The binder covers a patch where two helices of the target flank a short loop, with an arginine from another helix alongside. The loop exposes a tyrosine, a leucine and an alanine, and charged and polar groups surround them. The target is an HTH luxR-type domain-containing protein from Actinomycetes, and the design is a two-helix minibinder of 64 residues. All structures and outcomes here come from computation, and none has been measured.

Target sequence: MRLVRSVAAGHRVIDPVVAAAVLNPPLNPLTERERQVLRAAAEGLPAREIADRLYLAHGTVRNRMSAILRKTGARNRLEAIRRAQERGWL

Starting binder: SREIRRLKSIISYNTEKIRSLRRQLRRAGDPREIARILDKIADAEETRDDALRELERAEAAAAQ

On the binder's first helix, R6 forms a salt bridge with target D52 and hydrogen-bonds to the backbone of target L56. Binder I10 and Y13 rest against target Y55, while binder K17 sits near the like charge of target R33.

On the second helix, D43 lies against target R33 and pairs with target R64. Binder E46 shares R64 and hydrogen-bonds to target N63, and binder T47 touches target L56. Farther along, D50 hydrogen-bonds to the backbone and side chain of target T60, and E54 to the backbone of target H58 and G59. Each mutant is compared with its parent, the best design so far.

The first mutant changes S to Q at position 9, D to F at position 43 and T to V at position 47, and is predicted to bind far better. Where S9 grazed target Y55, Q9 makes a backbone hydrogen bond to it. F43 gives up the salt bridge but spreads across target R33, L56 and T60, and V47 stays on L56 with a methyl in place of a hydroxyl. Elsewhere, binder E54 settles against target A57 and H58, and binder E46 loses target N63. Better nonpolar coverage of the loop is a plausible cause, though the substitutions cannot be credited separately. All three are carried forward.

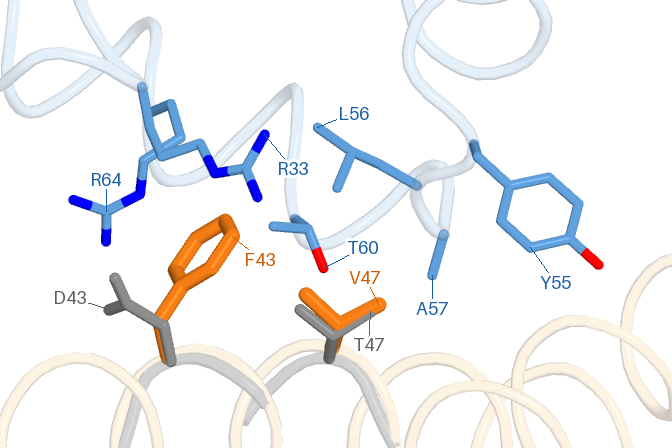
D to F at position 43 and T to V at position 47 near target R33, L56, T60 and R64, with the old binder laid onto the new pose, old side chains gray, new ones orange and target residues blue. Only one of the repeated predictions is pictured each time, with dashes for its possible hydrogen bonds; a bond that most other predictions lack is treated as absent in the text.

Changing L to I at position 25 and E to Q at positions 46 and 54 is predicted to destabilize the complex severely. L25 has no steady target contact, so suspicion falls on the glutamates. Their amides keep the shape but lack the charge that suits target R64 and the backbone of H58 and G59. The mutant cannot be placed reliably on the target, leaving its own contacts unknown.

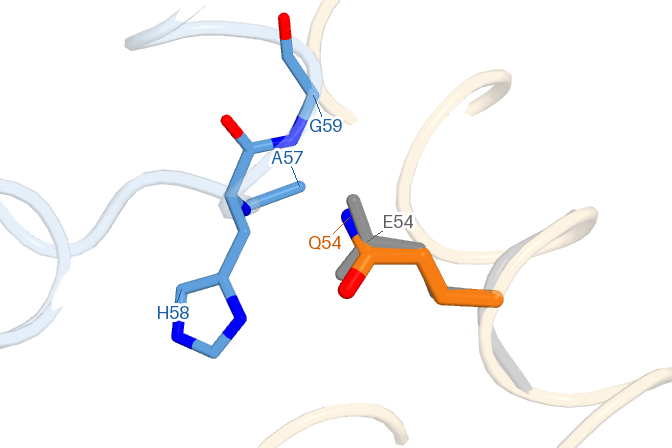
E to Q at position 54, laid onto the parent's pose beside target A57, H58 and G59.

With I to H at position 34 and F to Y at position 43, the binder is predicted to bind much worse, and its pose becomes uncertain. I34 lies outside the interface. The added hydroxyl may fit poorly where F43 meets target R33, L56 and T60, although histidine could also disturb the binder's fold.

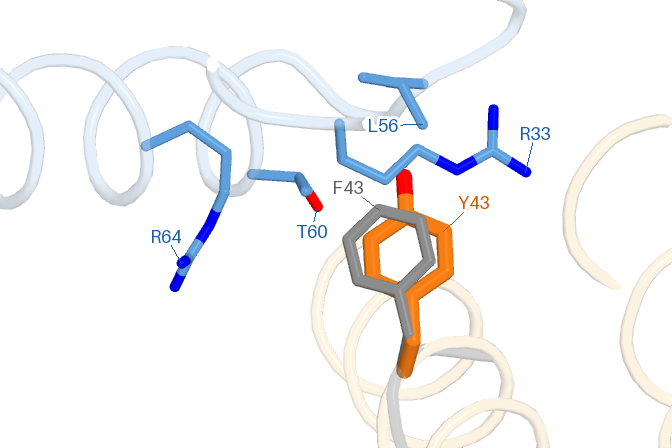
F to Y at position 43, overlaid on the parent's pose near target R33, L56 and T60.

The next mutant carries R to K at position 6, E to F at position 46 and A to N at position 51. It is predicted to bind far worse, with no dependable pose. Lysine may be unable to span target D52 and the L56 backbone as arginine does, and phenylalanine cannot form the salt bridge to target R64. Binder A51 only brushes target A57.

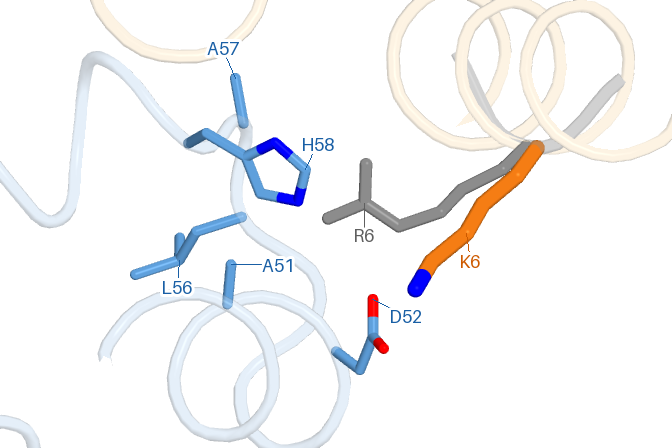
R to K at position 6, set in the parent's pose by target D52 and L56.

Together, Y to Q at position 13, I to R at position 34 and V to L at position 47 are predicted to destabilize the complex greatly. Besides altering the noncontacting I34, they remove the ring lying on target Y55 and put a larger side chain against target L56. Lost packing and crowding are both possible, but the modelled placement is too doubtful to tell.

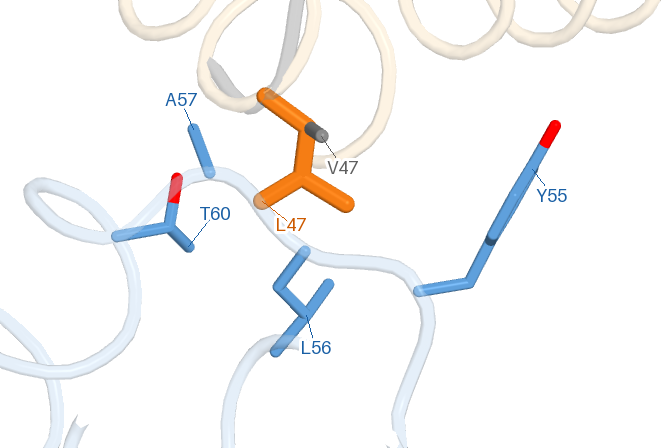
V to L at position 47, superimposed on the parent's pose near target Y55, L56 and T60.

A mutant with L to V at position 38, E to S at position 46 and V to Y at position 47 is predicted to bind much worse. No clear pose emerges. L38 makes no lasting target contact, but serine lacks the reach and charge of E46 for target R64, and tyrosine is probably too bulky for valine's place on target L56.

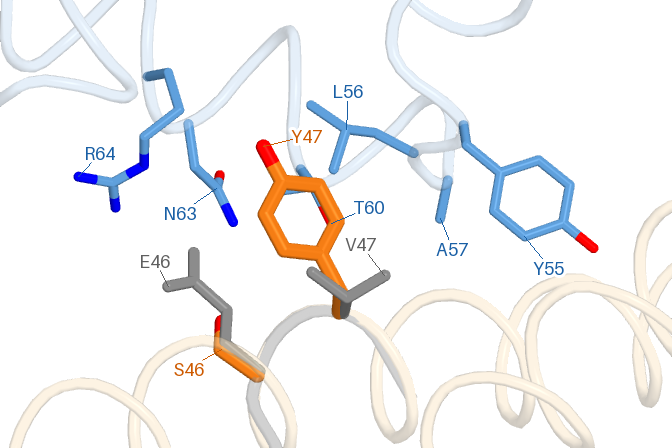
V to Y at position 47 and E to S at position 46, in the parent's pose with target L56, N63 and R64.

Substituting Q to N at position 9, I to N at position 34 and E to D at position 54 is predicted to destabilize the complex sharply, leaving its geometry unresolved. Both interface residues keep their functional groups but lose a methylene. That could disturb position 9 at target Y55, or pull the carboxylate away from target H58 and G59. Position 34 may contribute indirectly.

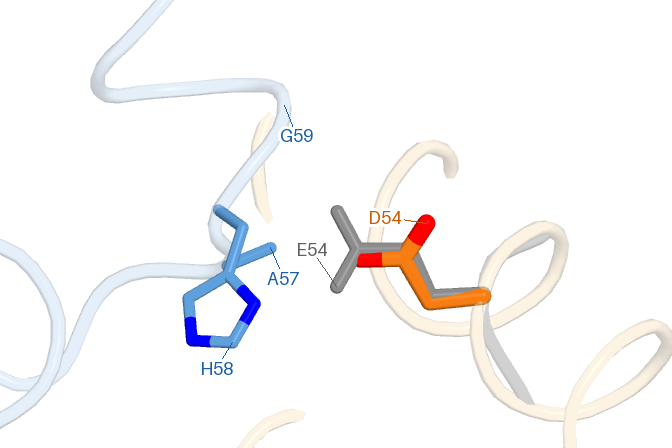
E to D at position 54, placed in the parent's pose beside target A57, H58 and G59.

The pair E to L at position 3 and D to Y at position 50 is predicted to bind far worse, and has no trustworthy pose. E3 hardly reaches target H58, whereas D50 bonds to both the backbone and hydroxyl of target T60. Replacing that compact carboxylate with a large ring is the likelier cause.

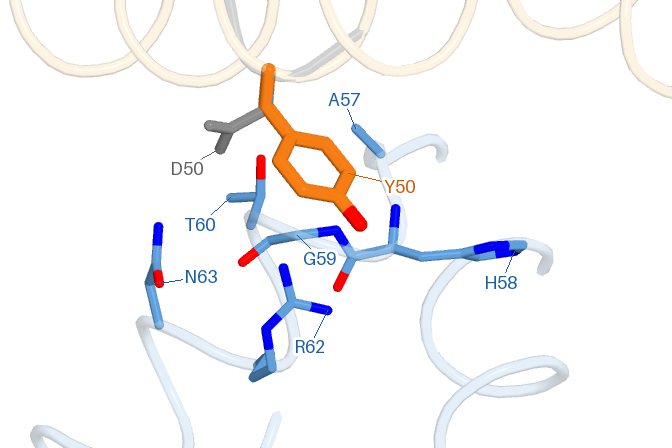
D to Y at position 50, laid onto the parent's pose near target G59, T60 and N63.

Next come I to A at position 10, I to L at position 34 and E to K at position 46, which are predicted to destabilize the complex heavily. The new contacts cannot be read with confidence. Judging from the parent, alanine removes packing against target Y55 and lysine confronts target R64 with a like charge, while position 34 is off the interface.

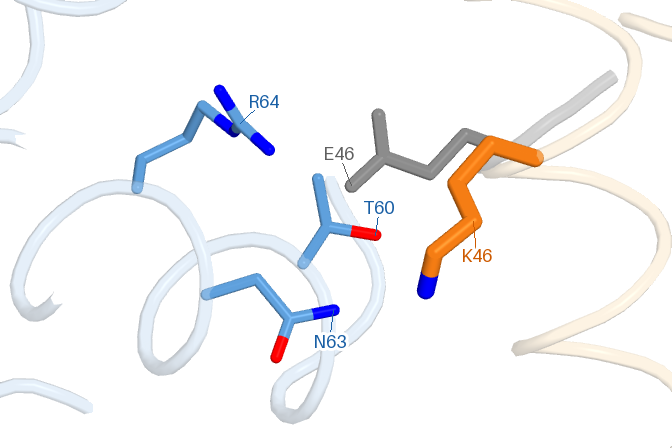
E to K at position 46, overlaid on the parent's pose with target T60, N63 and R64.

With R to E at position 19 and K to E at position 40, the binder is predicted to bind better. Neither original residue holds a target contact, nor does E19, and E40 only just reaches target R33. The contacts explain little, though a more negative binder may suit a patch bearing R33 and R64. This mutant becomes the parent.

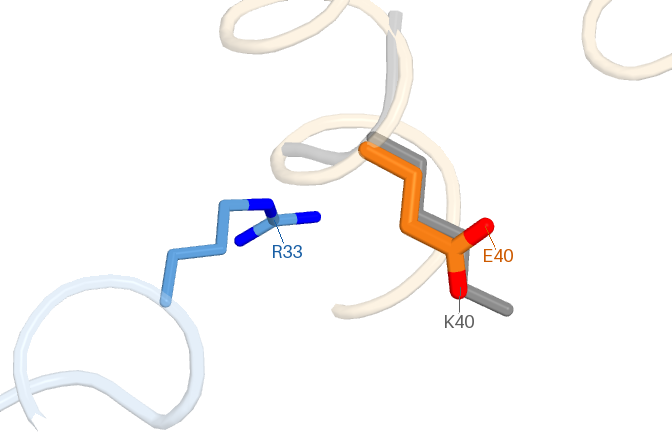
K to E at position 40, with target R33.

Changing D to E at position 39, V to A at position 47 and E to T at position 54 is predicted to destabilize the complex greatly, and the binder shifts. The parent's D39 forms a salt bridge with target R33, whereas E39 merely skims target T31 and E32. A47 keeps only a light touch on target Y55 and L56, and T54 loses the glutamate's hold on target A57, H58 and G59. Binder N14 gains a hydrogen bond to the target's Y55 backbone, but D50 loses its bond to the target's T60 backbone. The smaller residues at 47 and 54 may be unable to keep the helix seated.

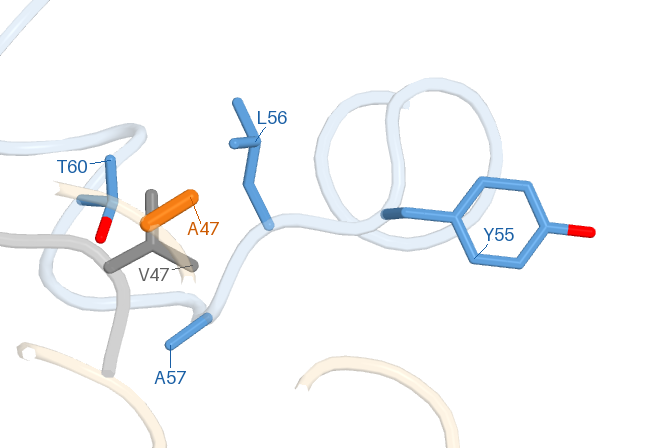
V to A at position 47, with target Y55, L56, A57 and T60.

A mutant combining R to E at position 6, D to N at position 50 and E to Q at position 54 is predicted to bind far worse and finds no convincing pose. An acid at position 6 would be expected to repel target D52. The neutral amides are probably weaker partners than carboxylates for the target backbone from H58 to T60.

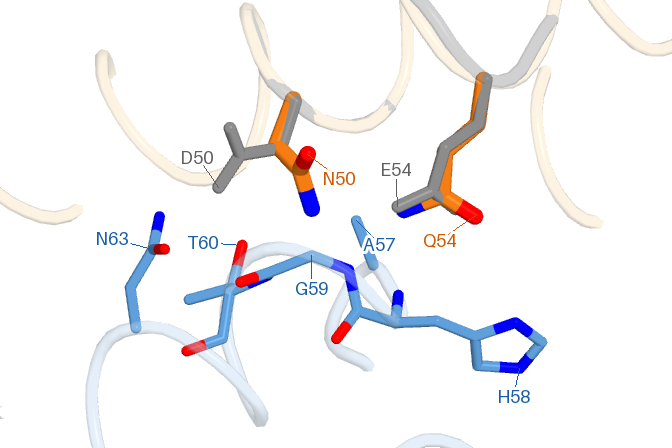
D to N at position 50 and E to Q at position 54, in the parent's pose with target H58, G59 and T60.

The substitutions E to L at position 3, Q to M at position 9 and D to E at position 50 are predicted to destabilize the complex severely. In this parent, E3 and Q9 only graze target H58 and Y55, respectively. Glutamate keeps the charge of D50 but may overshoot target T60, although there is no reliable pose to confirm this.

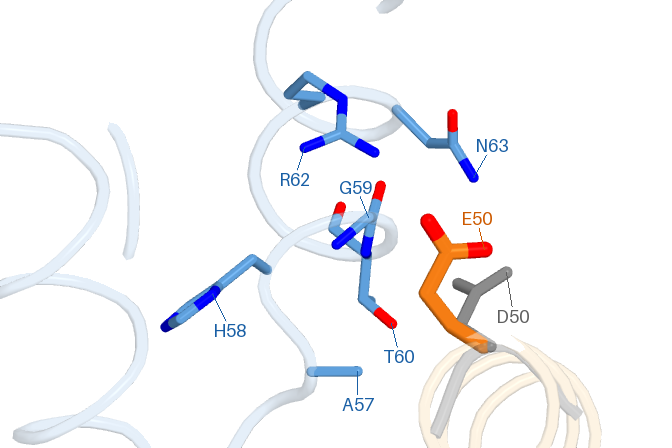
D to E at position 50, superimposed on the parent's pose by target G59, T60 and N63.

Given F to M at position 43 and E to K at position 46, the binder is predicted to bind much worse, and its placement is unclear. A flexible chain replaces the flat ring on target R33, L56 and T60, and the charge facing target R64 is reversed. Either could account for the loss.

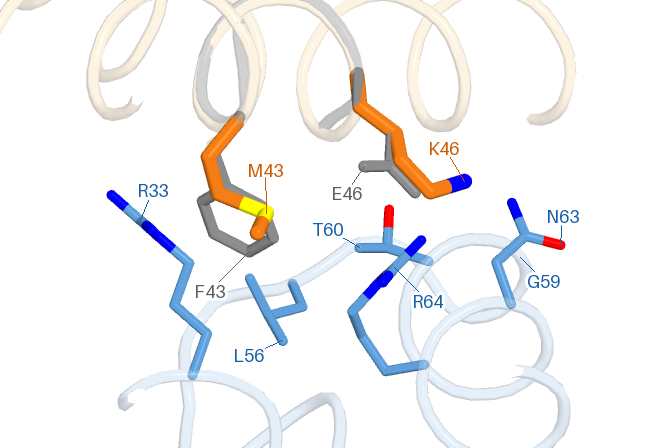
F to M at position 43 and E to K at position 46, in the parent's pose with target R33, L56, T60 and R64.

Shortening E to D at positions 40 and 54 is predicted to destabilize the complex greatly, with no well-defined pose remaining. Charge is unchanged, and E40 has only a marginal contact with target R33. This suggests that position 54 needs glutamate's length to reach target H58 and G59, though aspartate also favors helices less.

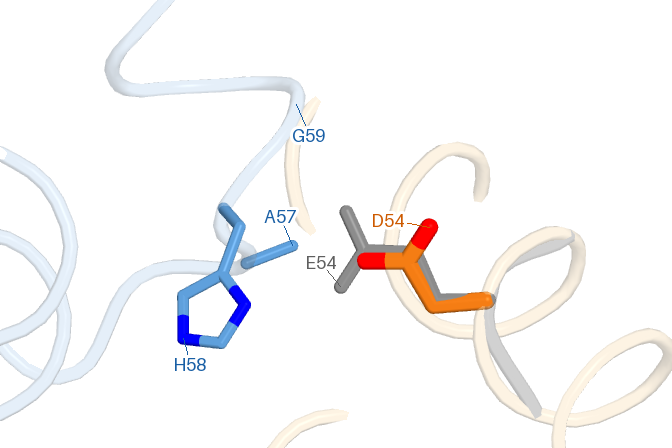
E to D at position 54, overlaid on the parent's pose near target A57, H58 and G59.

The mutant with E to Y at position 46 and E to I at position 54 is predicted to bind far worse and cannot be positioned with confidence. Tyrosine offers target R64 no countercharge, and isoleucine's side chain cannot hydrogen-bond to target H58 or G59. Added nonpolar surface appears not to compensate.

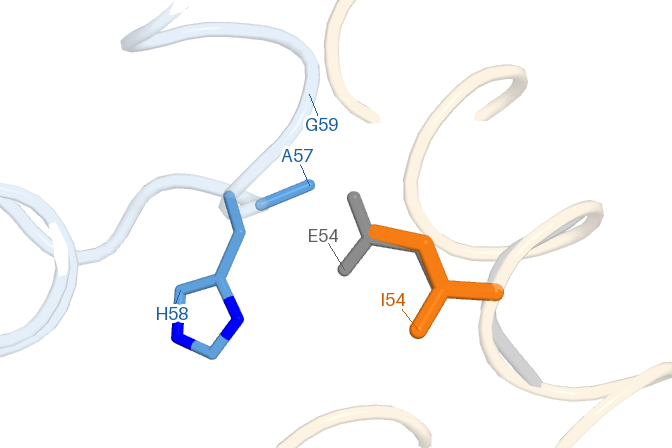
E to I at position 54, set in the parent's pose beside target A57, H58 and G59.

Changing R to A at position 32, D to S at position 49 and L to R at position 52 is predicted to stabilize the complex. All three sit on the binder's second helix, and none engages the target steadily before or after, so contacts do not explain the gain. An effect on the binder's own fold is possible. These substitutions pass into the new parent.

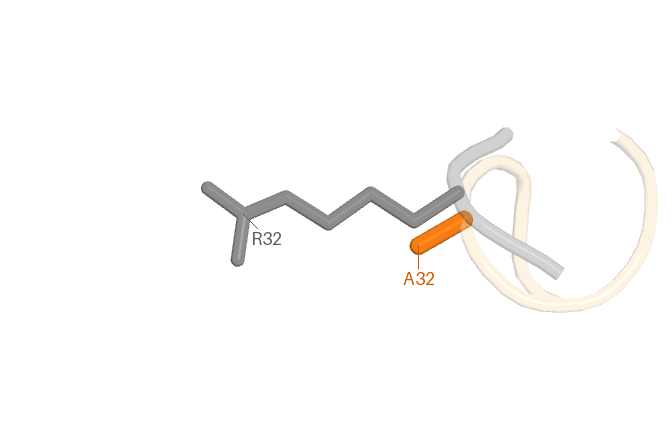
R to A at position 32, with no target residue near enough to draw.

With Q to F at position 9, E to N at position 46 and D to K at position 50, the binder is predicted to bind much worse, and its pose is in doubt. Q9 scarcely meets target Y55, but E46 pairs with target R64, and D50 both touches and hydrogen-bonds to target T60. Losing those acids probably matters most, particularly as lysine's charged amine cannot accept hydrogen bonds.

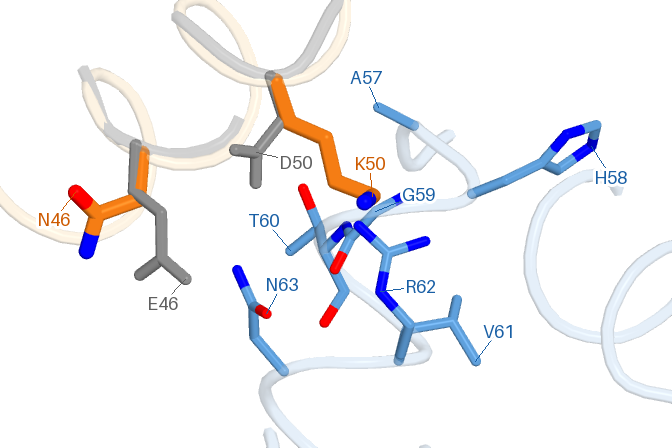
D to K at position 50 and E to N at position 46, in the parent's pose with target T60, N63 and R64.

Substituting R to L at position 6, V to S at position 47 and E to H at position 54 is predicted to destabilize the complex sharply. No credible pose results. Leucine cannot make arginine's polar links to target D52 and L56, serine offers L56 little nonpolar surface, and histidine is probably a poor replacement for the carboxylate at target H58 and G59.

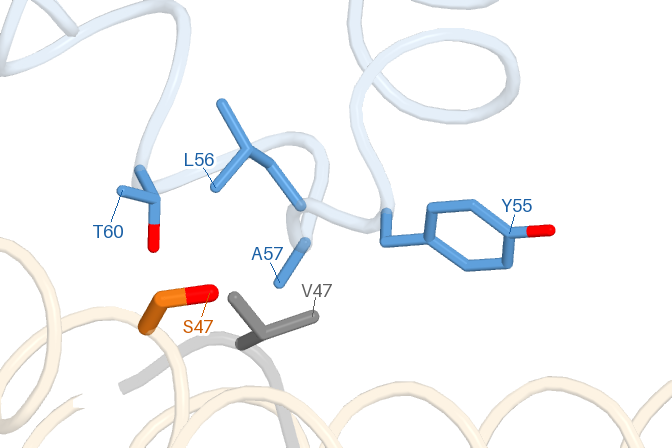
V to S at position 47, with target Y55, L56, A57 and T60.

The best design overall carries Q9, F43 and V47, then E19 and E40, then A32, S49 and R52. It is predicted to bind far better than the starting binder, with a confidently modelled interface.

Final binder: SREIRRLKQIISYNTEKIESLRRQLRRAGDPAEIARILDEIAFAEEVRSDARRELERAEAAAAQ

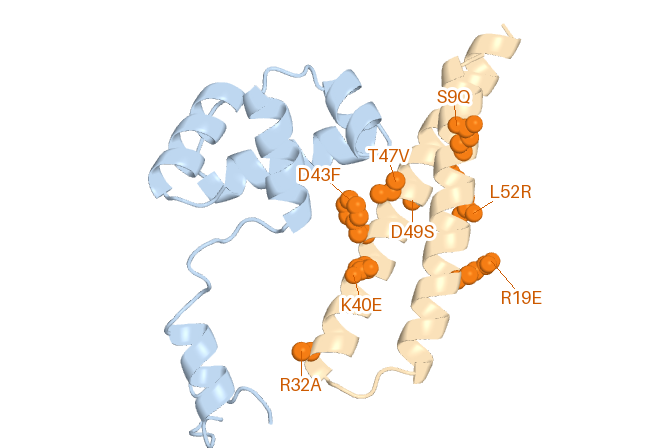
The whole final complex, with the target pale blue, the binder pale orange and side chains that differ from the start as orange spheres.

The predictions favor a binder that covers the target's Y55 and L56 with closely fitting, largely nonpolar side chains. Binder I10 touches both, Y13 lies on Y55, V47 sits on L56, and F43 extends the cover to target R33 and T60. Phenylalanine at 43 and a small branched hydrophobe at 47 are the favored combination.

Around that center, they favor precisely placed charges: arginine at binder position 6 for target D52 and the L56 backbone, glutamate at 46 for target R64, aspartate at 50 for target T60, and glutamate at 54 for target H58 and G59. The acids at 50 and 54 appear to cap the start of a target helix, where exposed backbone NH groups welcome negative charge.

The changes to avoid are neutralizing or reversing those charges, exchanging aspartate and glutamate at 50 or 54, resizing position 47, and stripping the packing from target Y55. Since every mutant carries several substitutions, these preferences are inferred from recurring patterns. With the interface in place, the further predicted gains come from its edge and beyond, leaving the main contacts intact.